# Tuning an antibody against a Paracoccus DUF1488 protein

The target is a DUF1488 domain-containing protein from Paracoccus, and the sequence used here may be one domain of it. The binding site spans several strands, an adjoining loop and one face of a helix.

Target sequence: MTTTTADRNFIEISTCPGKAFFFVSLVADLGVDGEMYRQMVCTGRSYEEAIMRAEKAARAAGVAVVDRVV

Starting antibody Fv: VH: EVQLVESGGGLVQPGGSLRLSCVASGLISDTYVISWVRQAPGKGLEWVSAIRLRSGRTYYSDSVKGRFTISRDSSMNTLYLQMDSLRVEDTAVYFCARSDGYYSGDRVIYNMRFDYWGQGTLVTVSS VL: QSVVTQPPSVSAAPGQKVTISCSGGSFKEFLFTASWYQQLPGTAPKLLIYDNIFRPSGIPDRFSGSKSGTSATLDITGLQTGDEADYYCGTFDISLSAVVFGGGTKLTVL

Folding the sequences together gives this model.
């Protein structure tokens, strides 16, 4: 019994053009195959700040981090 | 431009039924969620029901579950709220509202905020 | 079941600043994300702020949002008499698959 919402949910790191600002978002499964919701959790002014905040959020939520910056 | 127009409100007795319509213009994507949100006179907003357009999956608040049914026509232009076994506490202005979404690969991702609202239609349940 | 709370009313004079709070006290900090809606008398709600801080196109920058922990804030500066309205915060509750609204805050501009 390993399939939970935590298994498909993740924290996403993304950025804007020019990489002036970074976004940390929760992407969560709504219980329907291929349907998810996204909400921004926090931001970072640097990639390093965004990574640290993403890892903290991911640990708190028991999910992986997906990095879309690179 | 997205526009939402509700209709079908009116006066009905307790235990009666009404069918509300929401006509959506500019609705061109199955990535949207359409919700009904109501507001009793002098009260706040209360989410009632939603339908996810890709899957057709429907959701209801506990206050209406088993009495209300959200649906859509085959063209995806019109949403309905069938309201049965109406009670005085169902008296409210009923709005339809859109939440946008998008594809990321083969997944739909919903932005769960209401970015477009209709003008509302008044339902009065009174003896 | 989540409870989202707002003060019932706030007031300030034209030109001043007002702050409206929204508490999602039962949410975990990283699961609480607010949107804000303005409802002018007799009209439908309008989205003012999403994802705690962003303004949709057409919303003036004297409306701003922020979040600290499980508390979100809407700031309105340069108050105008046309800002007199009810303001609602909403947050998505994943357990309900629905947005939950606060009780609303009536802003009076004196």
């Amino acid at each position: 019994m390993t399939t939970t919402t935590a298994d498909r949910n993740f924290i996403e790191i993304s950025t804007c053009p020019g990489k002036a600002f970074f976004f940390v978002s929760l992407v969560a499964d709504l219980g329907v195959d291929g349907e998810m919701y996204r909400q921004m959790v926090c931001t970072g002014r640097s990639y390093e700040e965004a990574i640290m905040r993403a890892e903290k959020a991911a640990r708190a939520a028991g999910v992986a981090v997906v990095d879309r910056v690179v | 431009e997205v526009q939402l127009v509700e209709s079908g409100g009116g006066l009905v007795q307790p235990g009666g039924s009404l069918r509300l319509s929401c006509v959506a213009s500019g609705l061109i994507s199955d990535t949207y969620v359409i919700s009904w949100v109501r507001q009793a006179p002098g009260k706040g907003l209360e989410w009632v029901s939603a339908i996810r357009l890709r899957s057709g999956r429907t959701y209801y608040s506990d206050s209406v579950k088993g009495r209300f049914t959200i649906s859509r026509d085959s063209s995806m232009n019109t949403l309905y709220l069938q309201m049965d076994s109406l009670r005085v506490e169902d008296t409210a202005v009923y709005f339809c509202a859109r939440s946008d979404g998008y594809y990321s690969g083969d997944r739909v991702i919903y932005n769960m905020r209401f970015d477009y609202w209709g003008q509302g239609t008044l339902v009065t349940v009174s003896s | 079941q989540s409870v989202v709370t707002q003060p019932p009313s706030v007031s300030a004079a034209p030109g001043q600043k007002v702050t409206i709070s929204c508490s999602g006290g039962s949410f975990k900090e990283f699961l609480f994300t607010a949107s804000w809606y303005q409802q002018l008398p007799g009209t439908a709600p309008k989205l003012l702020i999403y994802d705690n801080i962003f303004r949709p196109s057409g919303i003036p920058d004297r409306f701003s949002g922020s979040k600290s922990g499980t508390s979100a804030t809407l700031d309105i500066t340069g108050l105008q008499t046309g800002d007199e309205a009810d303001y609602y915060c909403g947050t998505f509750d994943i357990s309900l698959s629905a947005v939950v609204f606060g009780g609303g805050t009536k802003l009076t501009v004196l």

Every structure and binding change here is a computer's prediction, not an experimental observation. Antibody residues are marked HC (heavy chain) or LC (light chain), and unmarked residues belong to the target. Numbering runs sequentially along each chain rather than following an antibody scheme.

## CDR-L1, between strand and helix

LC T33 packs against target Q39 and hydrogen-bonds to both Q39 and the M40 backbone. Would ordering LC T33S give us a better binder? Yes, the prediction is a better binder, and the substitution is carried forward.

Serine keeps only the packing against Q39, but LC N52 now bonds to the M40 backbone and LC L31 reaches A57 and A61. Farther off, HC R52 stops packing against E35, and LC F92 against L30. Removing a methyl group may let the light chain settle differently.

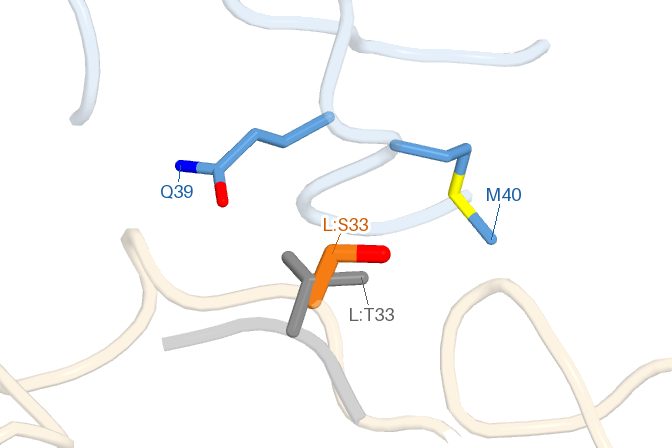
LC T33S beside Q39 and M40, with the old side chain gray, the new one orange and target residues blue. Only one of the repeated predictions is pictured each time, with dashes for its possible hydrogen bonds; some don't hold up in repeat predictions, and the text doesn't count them.

LC F30 rests against V41, K56 and A57. Is LC F30L likely to gain or lose affinity? It is predicted to lose affinity. Leucine keeps K56 and A57 but misses V41, and LC L31 leaves A61. The aromatic ring probably spans strand and helix more effectively.

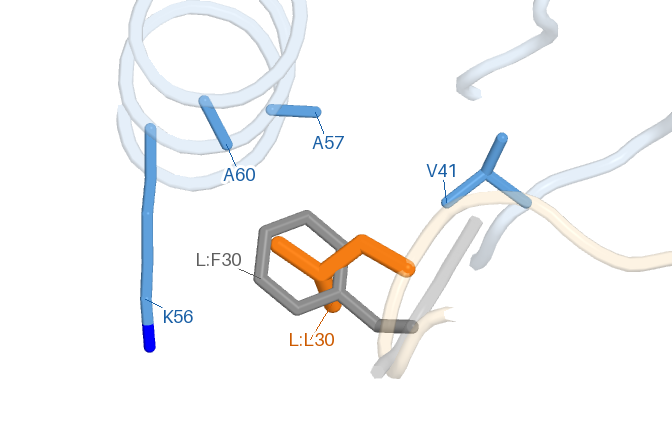
LC F30L with target V41, K56, A57 and A60.

The new LC S33 touches Q39. Does the LC S33D mutant bind less well than the best design so far? Yes, its computed binding is weaker. Aspartate restores a hydrogen bond to the M40 backbone, yet LC F30 and LC L31 both lose A57. Since serine outdoes threonine too, small size may matter more here than that bond.

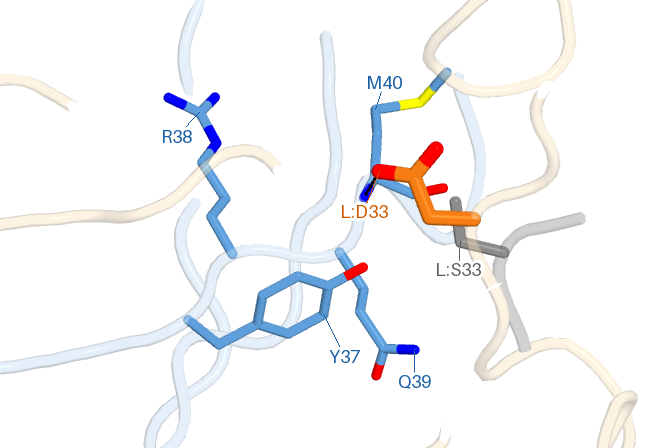
LC S33D with target Y37, R38, Q39 and M40.

## CDR-H3 and CDR-L3 along the strand edge

HC V108 makes backbone-to-backbone hydrogen bonds with G34 and M36. Should HC V108H go into an affinity-maturation round? No, it is expected to undermine binding.

Histidine keeps only the M36 bond, HC R107 also loses G34, and CDR-H2 reshuffles its contacts around E35. Valine's branched side chain favors an extended backbone, which may help keep this pairing aligned.

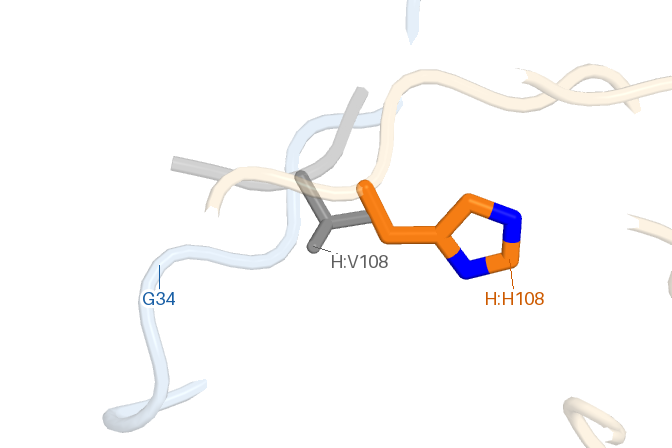
HC V108H with target G34.

HC Y110 lies against L30, E35 and Y37, hydrogen-bonds to E35, and pairs its backbone with M36 and R38. Does HC Y110G strengthen the antibody's hold? No, predicted binding gets far weaker. The mutant cannot be placed reliably on the target, so its contacts are unknown. Glycine removes the ring and probably loosens the paired backbone too.

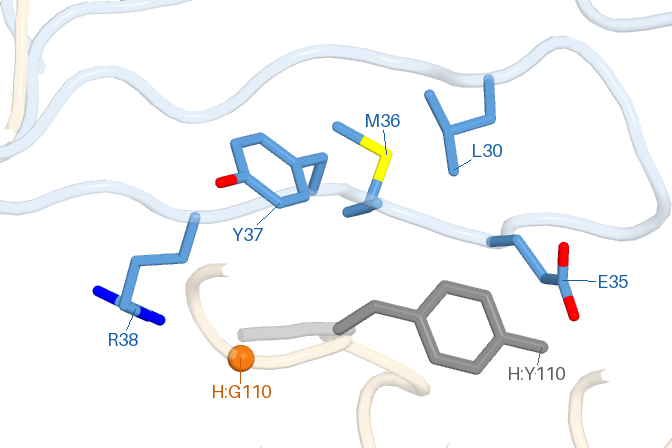
HC Y110G with target L30, E35, M36, Y37 and R38.

LC I94, in CDR-L3, leans on Y37. Would LC I94R outcompete the best design so far? No, it is predicted to lose by a wide margin. No trustworthy complex emerges, but a long, charged side chain is plausibly a poor replacement for compact hydrocarbon against an aromatic ring.

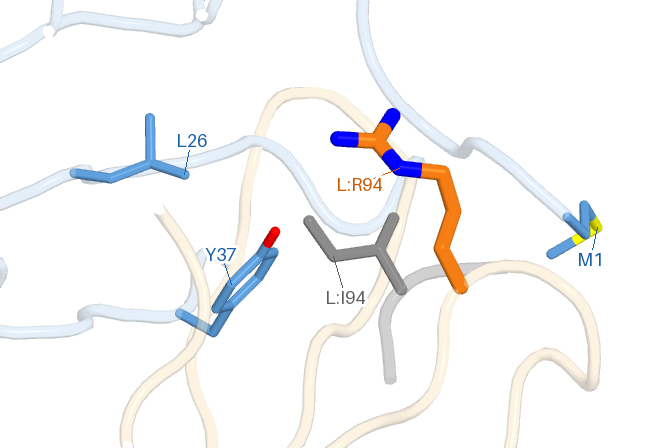
LC I94R laid onto the earlier design's pose, with target M1, L26 and Y37.

Back at HC Y110, the tyrosine touches acidic E35 as well as L30 and Y37. Would ordering HC Y110R give us a better binder? No, the prediction is a far worse one, with no dependable binding geometry. Arginine could in principle pair with E35, but this result and the glycine one suggest that the site needs tyrosine's flat ring.

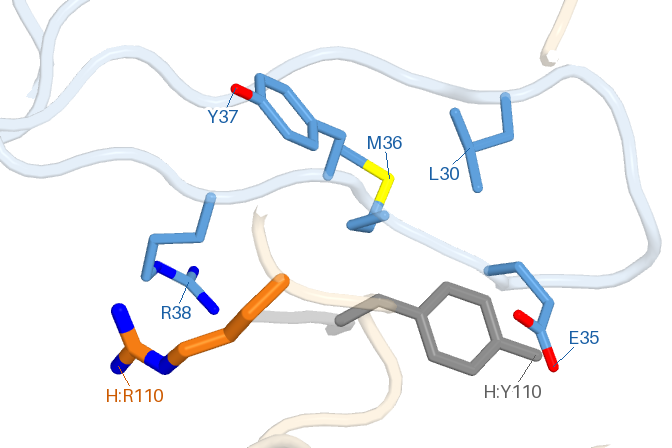
HC Y110R with target L30, E35, M36, Y37 and R38.

LC I94N puts a neutral amide where isoleucine meets Y37. Is affinity likely to rise or fall? It is predicted to fall sharply, and the bound arrangement is again uncertain. Asparagine is close to isoleucine in size, so lost hydrophobic character is the simplest explanation covering both substitutions here.

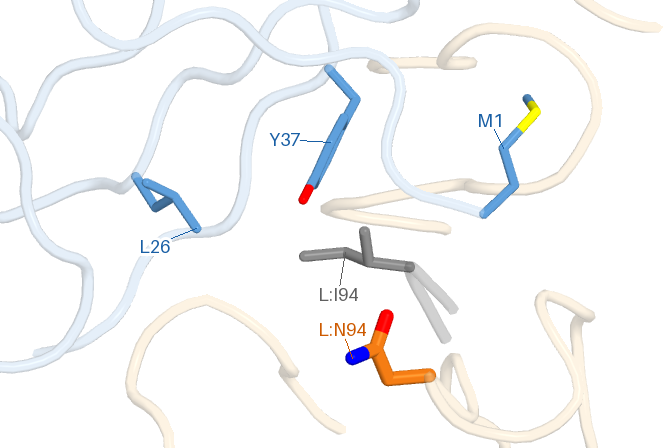
LC I94N laid onto the earlier design's pose, with target M1, L26 and Y37.

## CDR-H2 and the light-chain loops

HC R52 touches L30 and forms a salt bridge with E35. Does HC R52F bind less well than the best design so far? No, it is modelled to bind about as well, though it is not kept.

Phenylalanine retains L30, which LC F92 now touches too, while HC Y110 loses its hydrogen bond to E35. HC R57 takes over the salt bridge, which may explain the even trade.

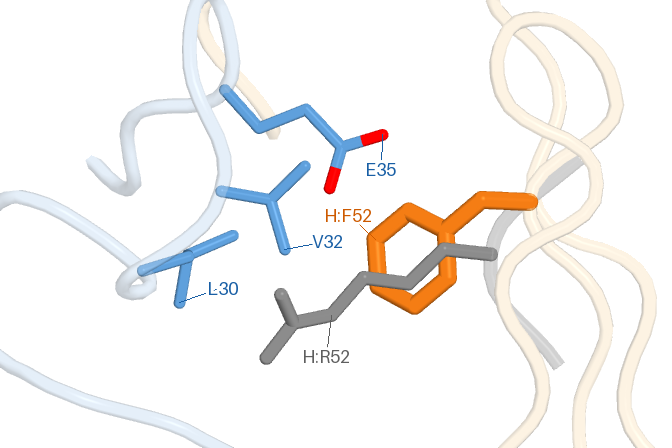
HC R52F with target L30, V32 and E35.

HC S55 hydrogen-bonds to E35, while LC F54, in CDR-L2, covers F23 and M40. Should HC S55G and LC F54H go into affinity maturation together? No, the pair is predicted to undermine binding severely, and no reliable structure results. Glycine removes a bonding hydroxyl, and histidine brings polarity to a hydrophobic patch. Either or both could be responsible.

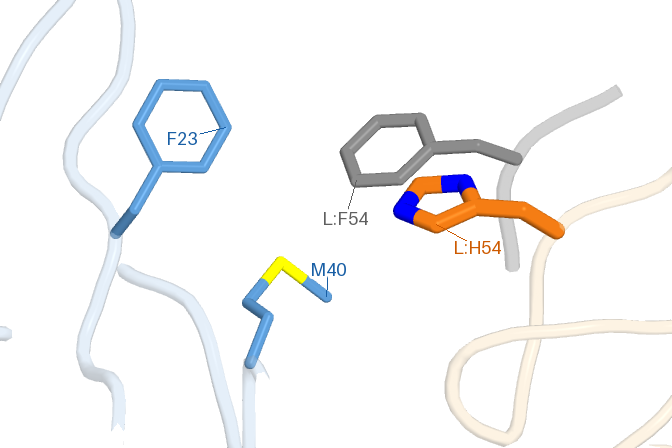
LC F54H with target F23 and M40.

LC F30T replaces the ring lying on V41, K56 and A57 with a short, polar side chain. Does it strengthen the hold on the target? No, computed binding gets weaker. Threonine makes no lasting contact, and LC L31 again loses A61. Like leucine, it probably offers too little surface.

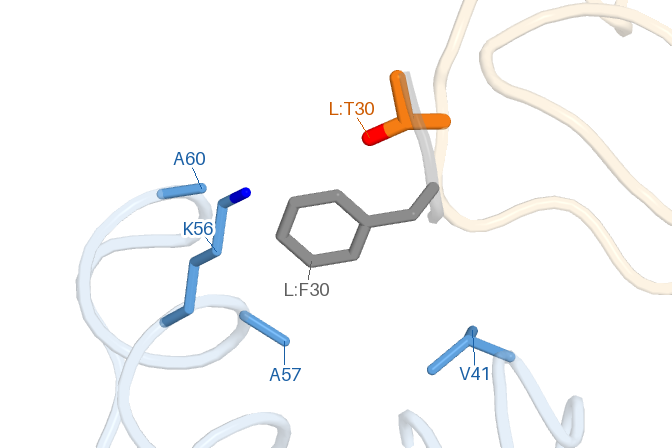
LC F30T with target V41, K56, A57 and A60.

HC R52 still engages L30 and E35, whereas LC S97, in CDR-L3, has no consistent partner. Would a mutant with HC R52S and LC S97K outcompete the best design so far? Yes, it is predicted to, and both substitutions are carried forward.

HC S52 replaces the salt bridge with a hydrogen bond to E35, LC K97 only grazes L30, and LC F30 leaves V41. These contacts do not clearly explain the gain, and neither substitution can be credited alone.

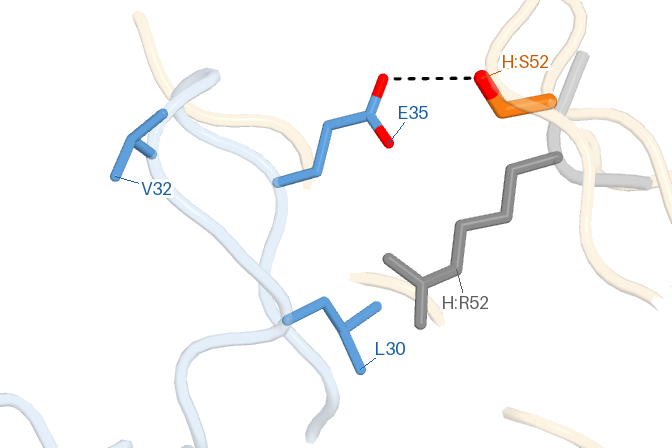
HC R52S with target L30, V32 and E35.

## CDR-L1 at the helix face

LC L31 touches A61 and bonds to Q39 through its own backbone. Would ordering LC L31D give us a better binder? Yes, predicted binding improves, and the substitution stays. Aspartate keeps the Q39 bond, while LC F30 takes over A61. Removing the leucine may make room for that ring on the helix.

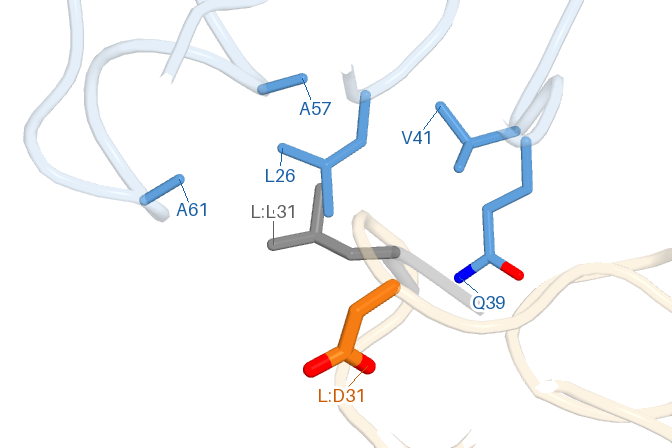
LC L31D with target L26, Q39, V41, A57 and A61.

LC F30 now lies across A57, A60 and A61. In this setting, is LC F30L likely to gain or lose affinity? Once more, it is expected to lose affinity. Leucine touches V41 and A57 but gives up A60 and A61, while HC I109 picks up Y37. A broad ring seems better suited to this shallow alanine surface.

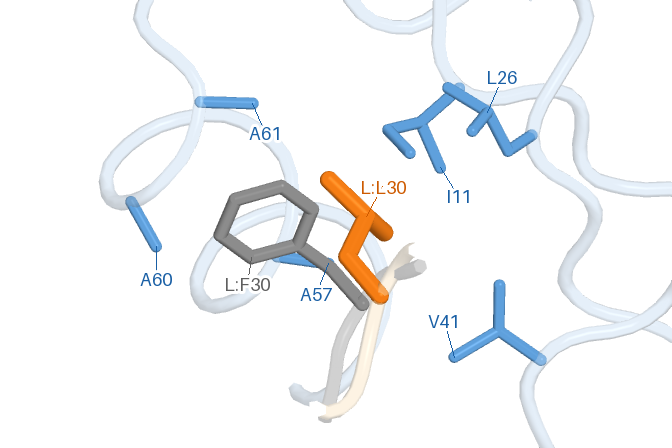
LC F30L with target V41, A57, A60 and A61.

## CDR-H3 beside the target loop

HC R107 rests on G34 and M36. Does HC R107M bind less well than the best design so far? No, its predicted binding is about the same, and arginine stays. Methionine keeps both contacts, although HC I109 loses M36. The position probably relies on side-chain packing more than on charge.

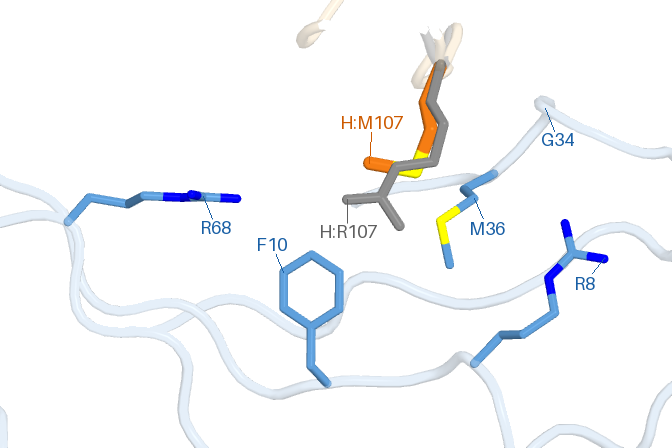
HC R107M with target R8, F10, G34, M36 and R68.

## The whole interface

The best design overall carries HC R52S, LC L31D, LC T33S and LC S97K. It is predicted to bind far better than the starting antibody, with moderate confidence in the modelled interface. In that complex, LC K97 hydrogen-bonds to the L30 backbone and LC S33 to the M40 backbone.

Final design: VH: EVQLVESGGGLVQPGGSLRLSCVASGLISDTYVISWVRQAPGKGLEWVSAISLRSGRTYYSDSVKGRFTISRDSSMNTLYLQMDSLRVEDTAVYFCARSDGYYSGDRVIYNMRFDYWGQGTLVTVSS VL: QSVVTQPPSVSAAPGQKVTISCSGGSFKEFDFSASWYQQLPGTAPKLLIYDNIFRPSGIPDRFSGSKSGTSATLDITGLQTGDEADYYCGTFDISLKAVVFGGGTKLTVL

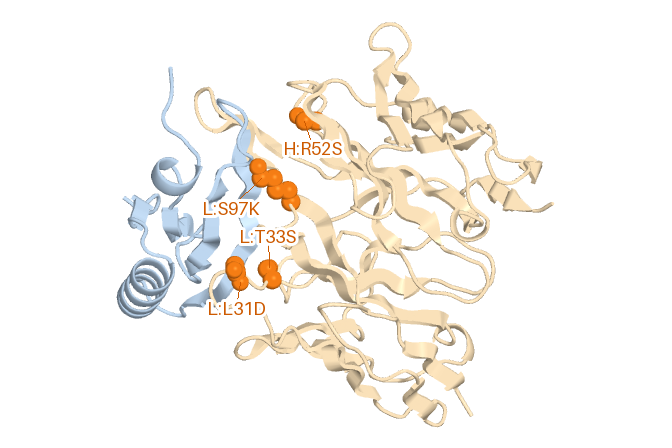
The final complex, with the target pale blue, the binder pale orange and side chains that differ from the start as orange spheres.

The predictions favor a binder whose CDR-H3 backbone pairs with target G34, M36 and R38, with valine at HC 108 and tyrosine at HC 110. They also favor a hydrophobic side chain at LC 94 against Y37 and an aromatic ring at LC 30 on the helix, accompanied by aspartate at LC 31 and a small serine at LC 33.

HC 52 and HC 107 appear able to do without a positive charge, and serine at HC 52 is favored together with lysine at LC 97. The changes to avoid are removing the rings at HC 110 or LC 30, making LC 94 polar, placing histidine at HC 108 or aspartate at LC 33, and combining HC S55G with LC F54H.